Side-chain requirements for a nanobody against an AsnC/Lrp ligand-binding domain

A surface that mixes hydrophobic side chains with carboxylates and exposed backbone poses a double problem: a binder must cover the nonpolar groups while replacing the water it strips from the polar ones. The site examined here, on a transcription regulator AsnC/Lrp ligand binding domain-containing protein, was of this kind, formed by two loops and the adjoining ends of strands and a helix. All structures and binding effects described here were computed, not measured.

Target sequence: MFCALYSVSTAYILINSDLGTDASIIEYLNKTLSEEKDIQFEVHGVYGVYDIIVKLTSENGETLRGIITNKVRKIDHVQSTLTMMVIDEQDKS

Starting nanobody: QLQLVESGGGLVQAGGSMRLSCAASRNIDGLSMGWHRQAPGKQRELVAKIWREFTNYADSVKGRFTISRDNTKNTVYLQMNSLKVEDTAVYYCAAFDKSIKEIYWGQGTQVTVSS

Co-folded model of the target and the binder:
């Protein structure tokens, strides 16, 4: 049984993509995630082992997991992803 | 403007080794460098990429291929060991400047692995 999450759940997703596809993936993510009603998000291109970092915040952890699985991990040109769930911080809005 | 010229491709027997080189026309410091390949009838796919000391590999080549670079020669290398027939493809060198969002491609070099 899924218990109700505290007021906010946050995940960071690191994306490894085909070279040169950063801009198109970021554009797709901005469009796709802006259509979700119950989340806040940030998407940034980065240097390093990964190419893109996504921050997702929601009051509904099940919604968060669904977006990661169905919207983030299934993007064309994405080679791999790493998801990190933030430890619950009940005093954050 | 950045020009990339691949070399080192050719015919090799399965189980063999081959080293590809990609010479850049200017300083590659700060660029994300990589190799992609395209087999007949398939889409181009990432093989390996490198930024500074950080590398990434496609699962299909991990443990067999090694990407490296020599900034003093503006050159990127792909060492390919334990080659399989499935590795047959045109291999393209690529450079991506994330700060200006520009990607540069070489003309490609054919690698053919015979059984």
């Amino acid at each position: 049984m899924f218990c109700a999450l505290y007021s906010v759940s946050t995940a960071y997703i690191l994306i490894n993509s085909d070279l040169g596809t950063d801009a198109s993936i970021i554009e797709y993510l901005n469009k796709t995630l802006s259509e979700e009603k119950d989340i806040q998000f940030e998407v940034h291109g980065v240097y390093g082992v990964y190419d893109i970092i996504v921050k997702l915040t929601s009051e509904n952890g099940e919604t968060l997991r669904g977006i990661i699985t169905n919207k983030v991990r299934k993007i064309d040109h994405v080679q791999s992803t790493l998801t990190m769930m933030v430890i619950d911080e009940q005093d954050k809005s | 403007q950045l020009q990339l010229v691949e070399s080192g491709g050719g015919l090799v027997q399965a189980g063999g080794s081959m080293r590809l080189s990609c010479a850049a026309s200017r300083n590659i410091d700060g660029l994300s460098m990589g190799w992609h390949r395209q087999a007949p009838g398939k889409q181009r796919e990432l093989v390996a990429k490198i930024w500074r000391e950080f590398t990434n590999y496609a699962d299909s080549v991990k443990g067999r291929f090694t990407i490296s670079r020599d900034n003093t020669k503006n050159t990127v290398y792909l060492q390919m060991n334990s080659l399989k027939v499935e590795d047959t493809a045109v291999y393209y060198c690529a450079a991506f400047d994330k700060s200006i969002k520009e990607i540069y491609w070489g003309q490609g070099t054919q690698v053919t692995v015979s059984s």

Numbering is sequential along each chain and follows no antibody scheme. In the starting model, the binder's H36, K49, F96 and I103 surrounded target L19, and binder L46 lay against target D18 and Q79. The CDR2 residues W51, F54 and N56 lined the target loop from Y47 to V49, while binder K49 and K98 both paired with target D51. Each step was made on, and compared with, the best design up to that point, called the template.

The first step, A95→R, altered a CDR3 alanine that only grazed target L19. Due to this mutation, the predicted interaction was undermined, and the template was retained. No reliable pose emerged, but a long, charged side chain was probably hard to accommodate so close to the leucine.

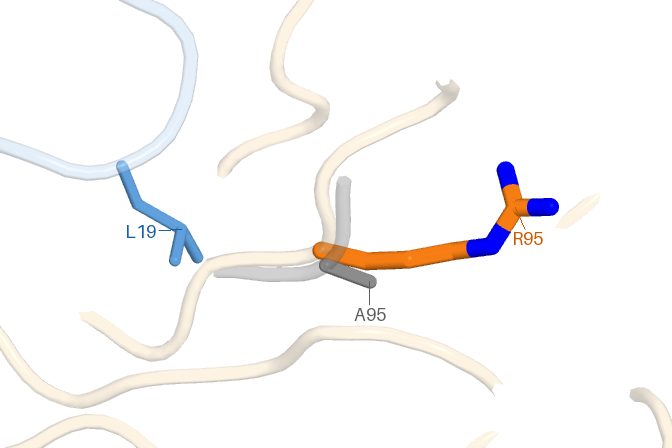
A95→R overlaid on the template's pose near target L19, with the old side chain in gray, the new one in orange and the target in blue. Throughout, dashed lines are the polar contacts of just the one model drawn; the text follows the consensus of the predictions, so the two can differ.

F96→Y added a hydroxyl to a CDR3 ring that rested on target L19, G20 and D22. The model indicated improved binding, and the variant became the template. The tyrosine preserved the packing and formed a hydrogen bond to D22. Elsewhere, binder K101 settled against target A23, and binder K98 lost its salt bridge to D22. A ring with a polar tip plausibly suited this boundary between a leucine and an aspartate.

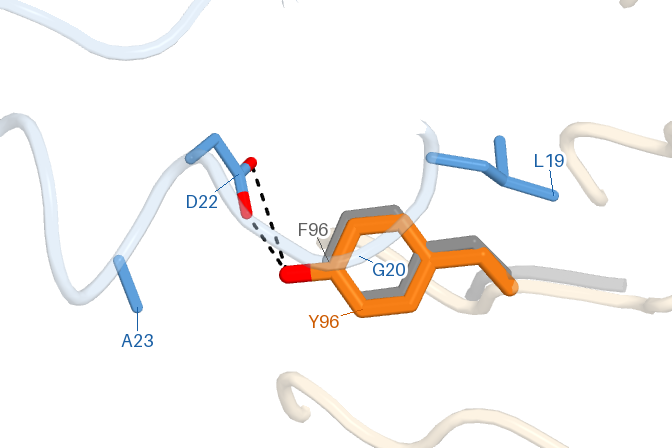
F96→Y with target L19, G20, D22 and A23.

Y96→E + K98→F replaced that tyrosine together with a CDR3 lysine that bonded to the target's V46 backbone, lay along Y47 and paired with D51. The variant was predicted to lose much of its affinity and was discarded. It could not be placed with confidence. An acid near target D22 and the loss of a positive charge near D51 could each have been costly, but their effects were not separated.

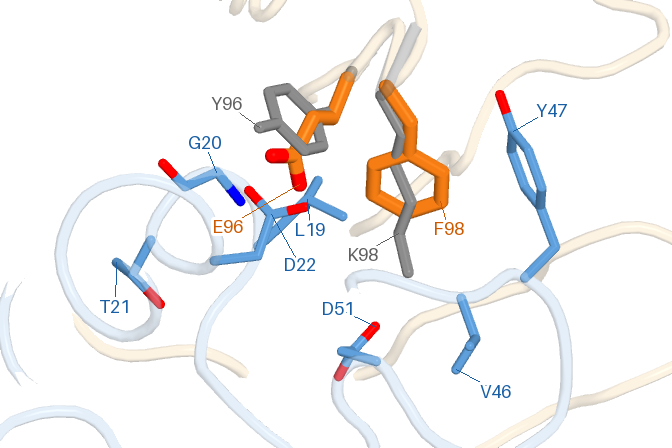
Y96→E + K98→F overlaid on the template's pose, with target L19, D22, V46, Y47 and D51 among the residues drawn.

Y96→A removed the ring that covered target L19 and G20, along with its hydrogen bond to D22. This mutation left predicted affinity about as it was, and Y96 stayed. The alanine scarcely reached L19 and G20, but binder N56, K98 and I103 gained packing on target V49, D22 and G20, respectively. These adjustments may have compensated for the missing ring.

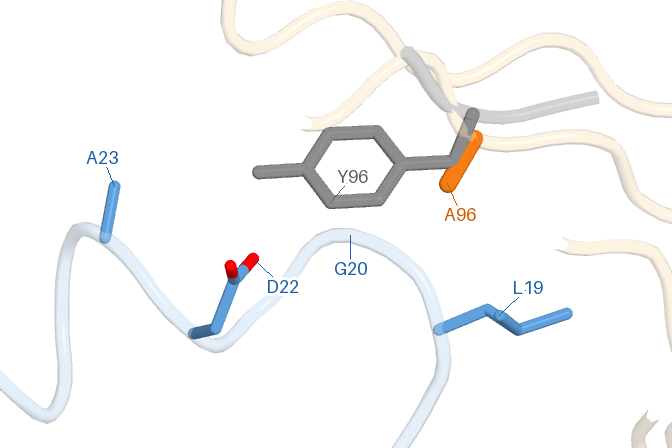
Y96→A with target L19, G20, D22 and A23.

I103→R changed a CDR3 residue that, in this template, only brushed target L19 and G20. The modelled interaction was undisturbed, and the mutation was not adopted. The arginine donated a hydrogen bond to the L19 backbone, and binder N56 gained contact with target N16. The new bond may have done no more than repay the cost of desolvating a charged group.

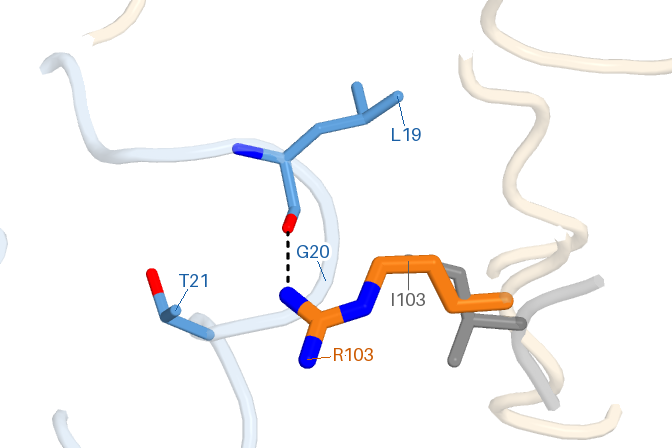
I103→R with target L19, G20 and T21.

K98→T shortened the side chain that engaged target V46, Y47 and D51, this time with Y96 intact. The model returned severely impaired binding, so the lysine was kept. Although no dependable pose was obtained, threonine has neither the reach nor the charge to bridge a backbone carbonyl and a carboxylate as lysine did. Losing K98 might therefore have sufficed to explain the earlier result for Y96→E + K98→F.

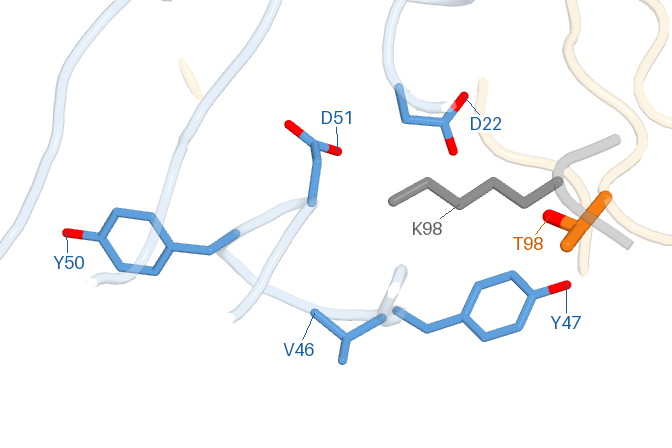
K98→T overlaid on the template's pose, with target D22, V46, Y47, Y50 and D51.

W51→F reduced the size of a CDR2 ring that lay against target Y47 and G48. The variant kept its predicted affinity without displacing the template. Phenylalanine held the contact with Y47 and gave up that with G48, suggesting that the extra breadth of the indole contributed little.

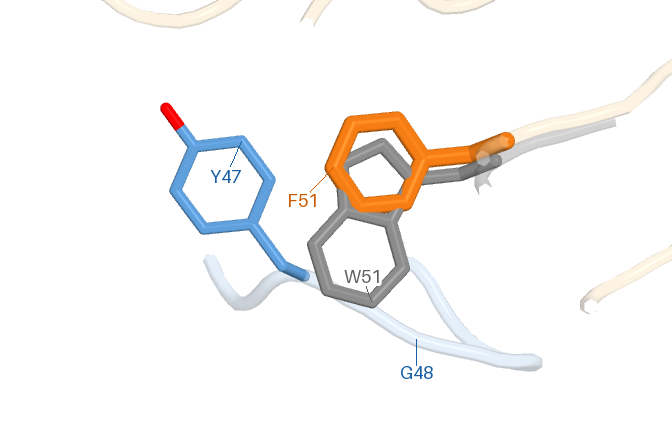
W51→F with target Y47 and G48.

W51→Y put a phenol in place of the same tryptophan over target Y47 and G48. The mutation left computed affinity essentially unchanged, and W51 remained. Tyrosine likewise packed only on Y47, and its hydroxyl brought no evident benefit.

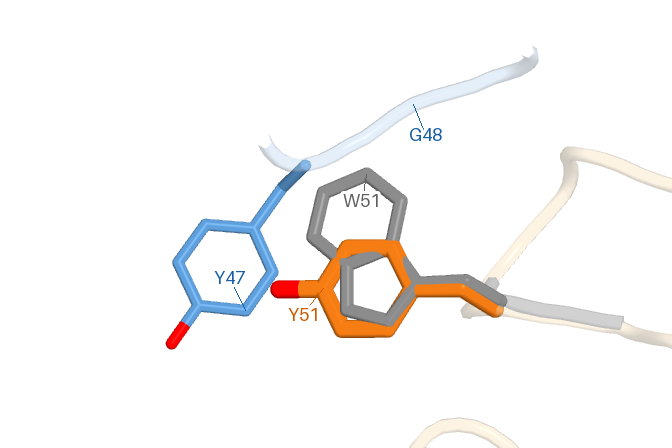
W51→Y with target Y47 and G48.

N56→Y + Y96→I replaced a CDR2 asparagine bonded to the backbone of target V49 and the tyrosine lying over target L19, G20 and D22. Due to this pair, the predicted interaction was badly undermined, and neither mutation was kept. The binding geometry was left uncertain. Since alanine had been tolerated at position 96, the bulky ring at 56 was a reasonable suspect, although a branched isoleucine might have clashed where alanine did not.

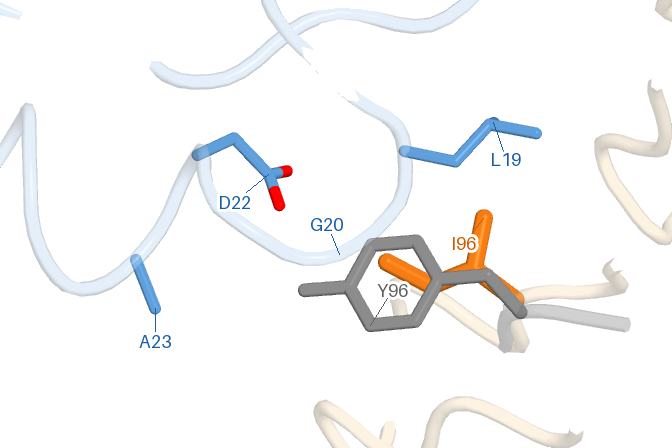
The Y96→I mutation with target L19, G20, D22 and A23.

F54→Y added a hydroxyl to the CDR2 ring covering target G48 and V49. The model reported essentially unaltered binding, and the template stood. The tyrosine covered the same residues and found no hydrogen-bond partner on the target, so the ring itself probably supplied what this position offered.

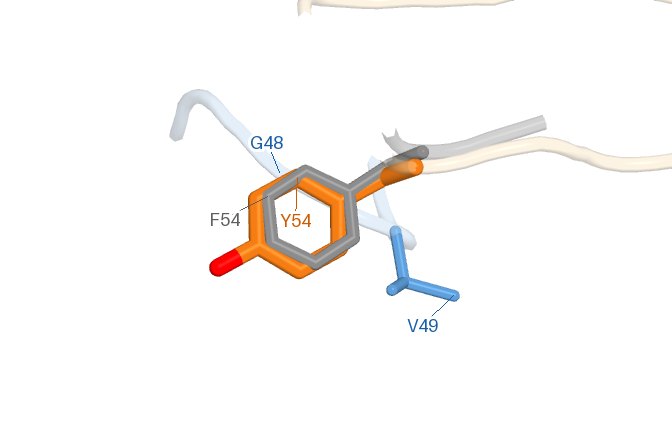
F54→Y with target G48 and V49.

N56→H exchanged the amide that bonded to the target's V49 backbone for an imidazole. The variant was predicted to keep its affinity and was not carried forward. Histidine instead packed against target N16 and hydrogen-bonded to it, apparently trading one polar contact for another of similar worth.

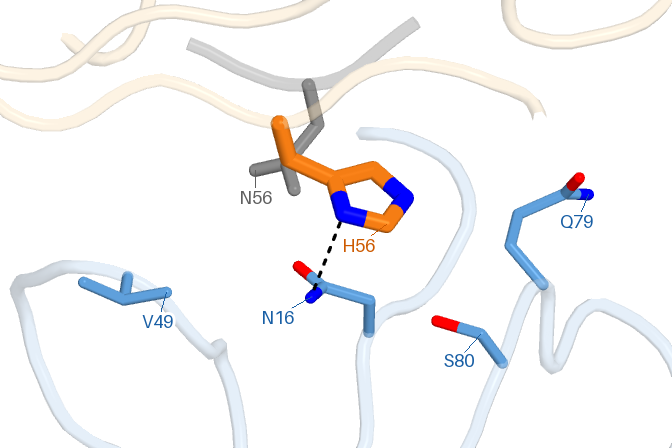
N56→H with target N16, V49, Q79 and S80.

S32→T + Y96→F enlarged a CDR1 serine at the fringe of target L19 and removed the hydroxyl that bonded to target D22. Together they left predicted affinity about where it was, and the template was unchanged. F96 still covered L19, G20 and D22, while T32 lightly touched L19 and G48. Binder K49 and N56 gained contacts with target V49, whereas binder F54 lost its packing on G48 and K101 its packing on A23. Because phenylalanine had earlier ranked below tyrosine, the threonine may have offset a loss at position 96.

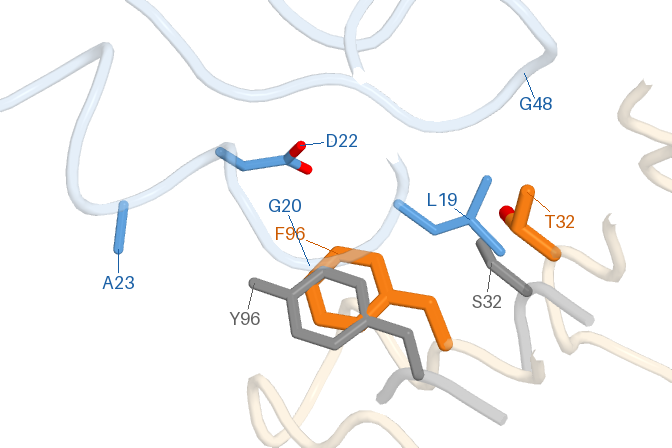
S32→T + Y96→F with target L19, G20, D22, A23 and G48.

K49→T + S99→R altered CDR2 and CDR3 together. Binder K49 had hydrogen-bonded to target N16 and the S17 backbone, leaned on L19 and formed a salt bridge with D51, while binder S99 had only skimmed Y47. The model indicated greatly impaired binding, and the variant was set aside without a trustworthy pose. Removal of the lysine's polar network was the likelier cause, but a penalty from the arginine could not be excluded.

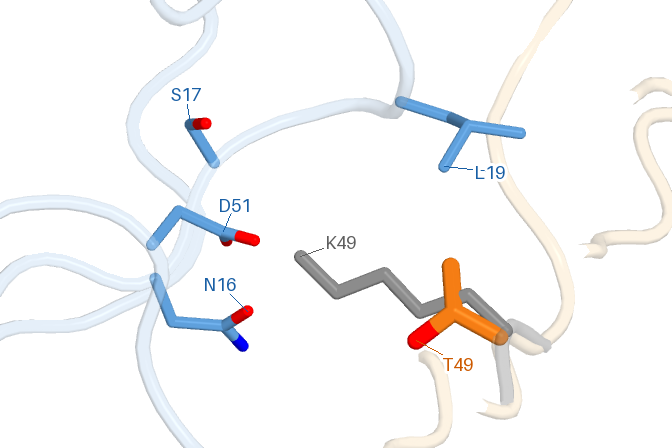
The K49→T mutation overlaid on the template's pose, with target N16, S17, L19 and D51.

M33→V + K101→D shortened a CDR1 residue in marginal contact with target L19 and reversed the charge of a CDR3 residue resting on target A23. The variant gained predicted affinity and became the template. V33 remained peripheral to L19, and D101 hardly met G20 and A23. However, binder K98 regained its salt bridge to target D22 as Y96 lost its hydrogen bond there, and binder N56 and I103 gained packing on target N16 and G20, respectively. The benefit thus seemed indirect, perhaps a resettling of CDR3, and could not be assigned to either mutation.

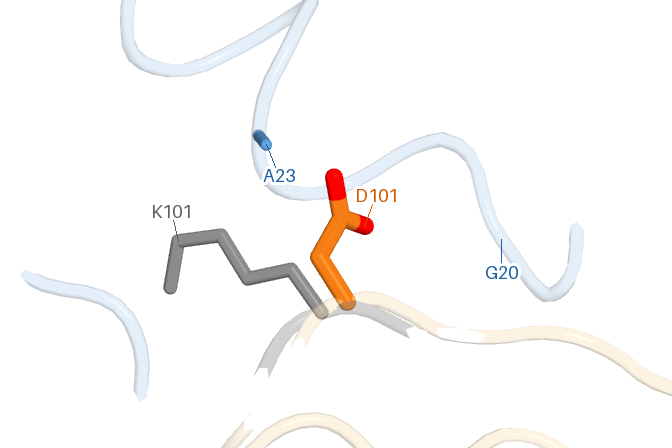
The K101→D mutation with target G20 and A23.

W51→Y was then made on the new template, where the tryptophan still lay on target Y47 and G48. It left expected affinity much the same and was not retained. Tyrosine again contacted only Y47, consistent with a single aromatic ring being enough here.

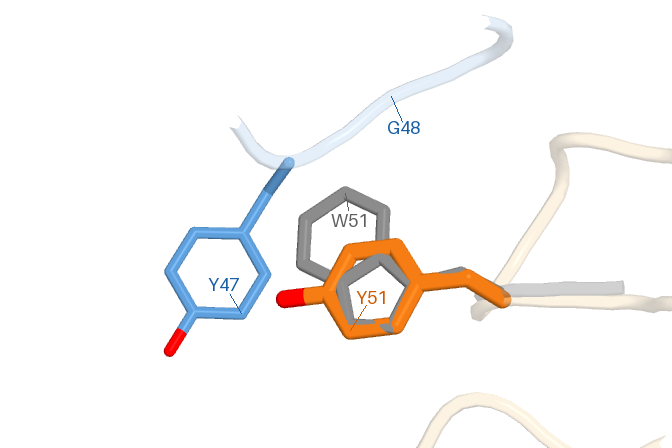
W51→Y with target Y47 and G48.

S32→T, now made alone, added a methyl group to the serine at the edge of target L19. Due to this mutation, the predicted interaction was reinforced, and the variant became the template. T32 still made only glancing contact with L19, while binder N56 shifted its packing from target N16 to V49. These contacts did not explain the gain, although the branched side chain may have steadied CDR1.

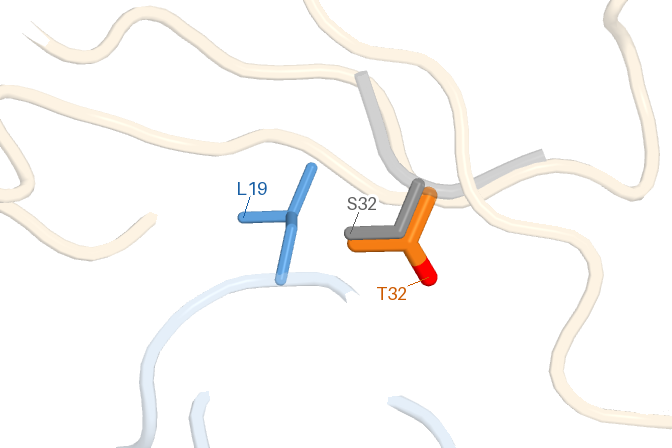
S32→T with target L19.

The best design overall therefore carried S32→T + M33→V + F96→Y + K101→D. Its predicted binding ranked far above that of the starting nanobody, and its interface was modelled with confidence.

Final nanobody: QLQLVESGGGLVQAGGSMRLSCAASRNIDGLTVGWHRQAPGKQRELVAKIWREFTNYADSVKGRFTISRDNTKNTVYLQMNSLKVEDTAVYYCAAYDKSIDEIYWGQGTQVTVSS

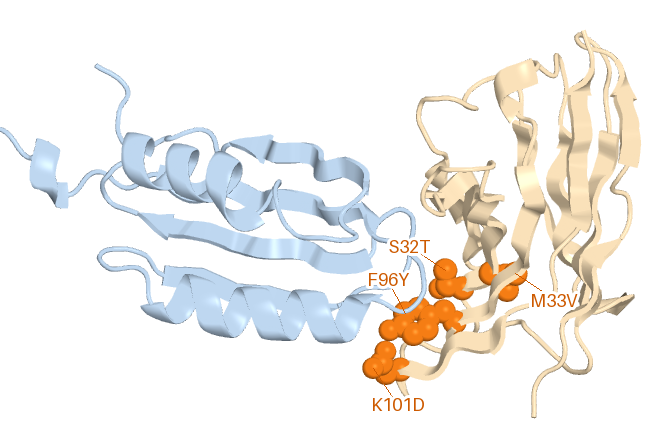
The final complex, with the target in pale blue, the binder in pale orange and the side chains that differ from the start as orange spheres.

Taken together, the predictions favored a binder that met target D51 with long, positively charged side chains. Binder K98 also reached target D22 and the V46 backbone, and binder K49 reached target N16 and the S17 backbone. The case for K98 was the firmer, since K49 was never changed alone. Around these lysines, binder H36, Y96 and I103 enclosed target L19, and aromatic rings at binder positions 51 and 54 covered the target loop from Y47 to V49, with little preference among the rings tried.

Elsewhere on the binder, position 96 favored tyrosine over phenylalanine, although alanine did about as well as tyrosine, and position 56 accepted a compact hydrogen-bonding residue, either asparagine or histidine. At the margins, the predictions favored T32 and the combination of V33 with D101, whereas an added hydrogen bond, as with R103, did not guarantee a gain. They argued against replacing either central lysine, placing arginine at position 95, or combining tyrosine at 56 with isoleucine at 96.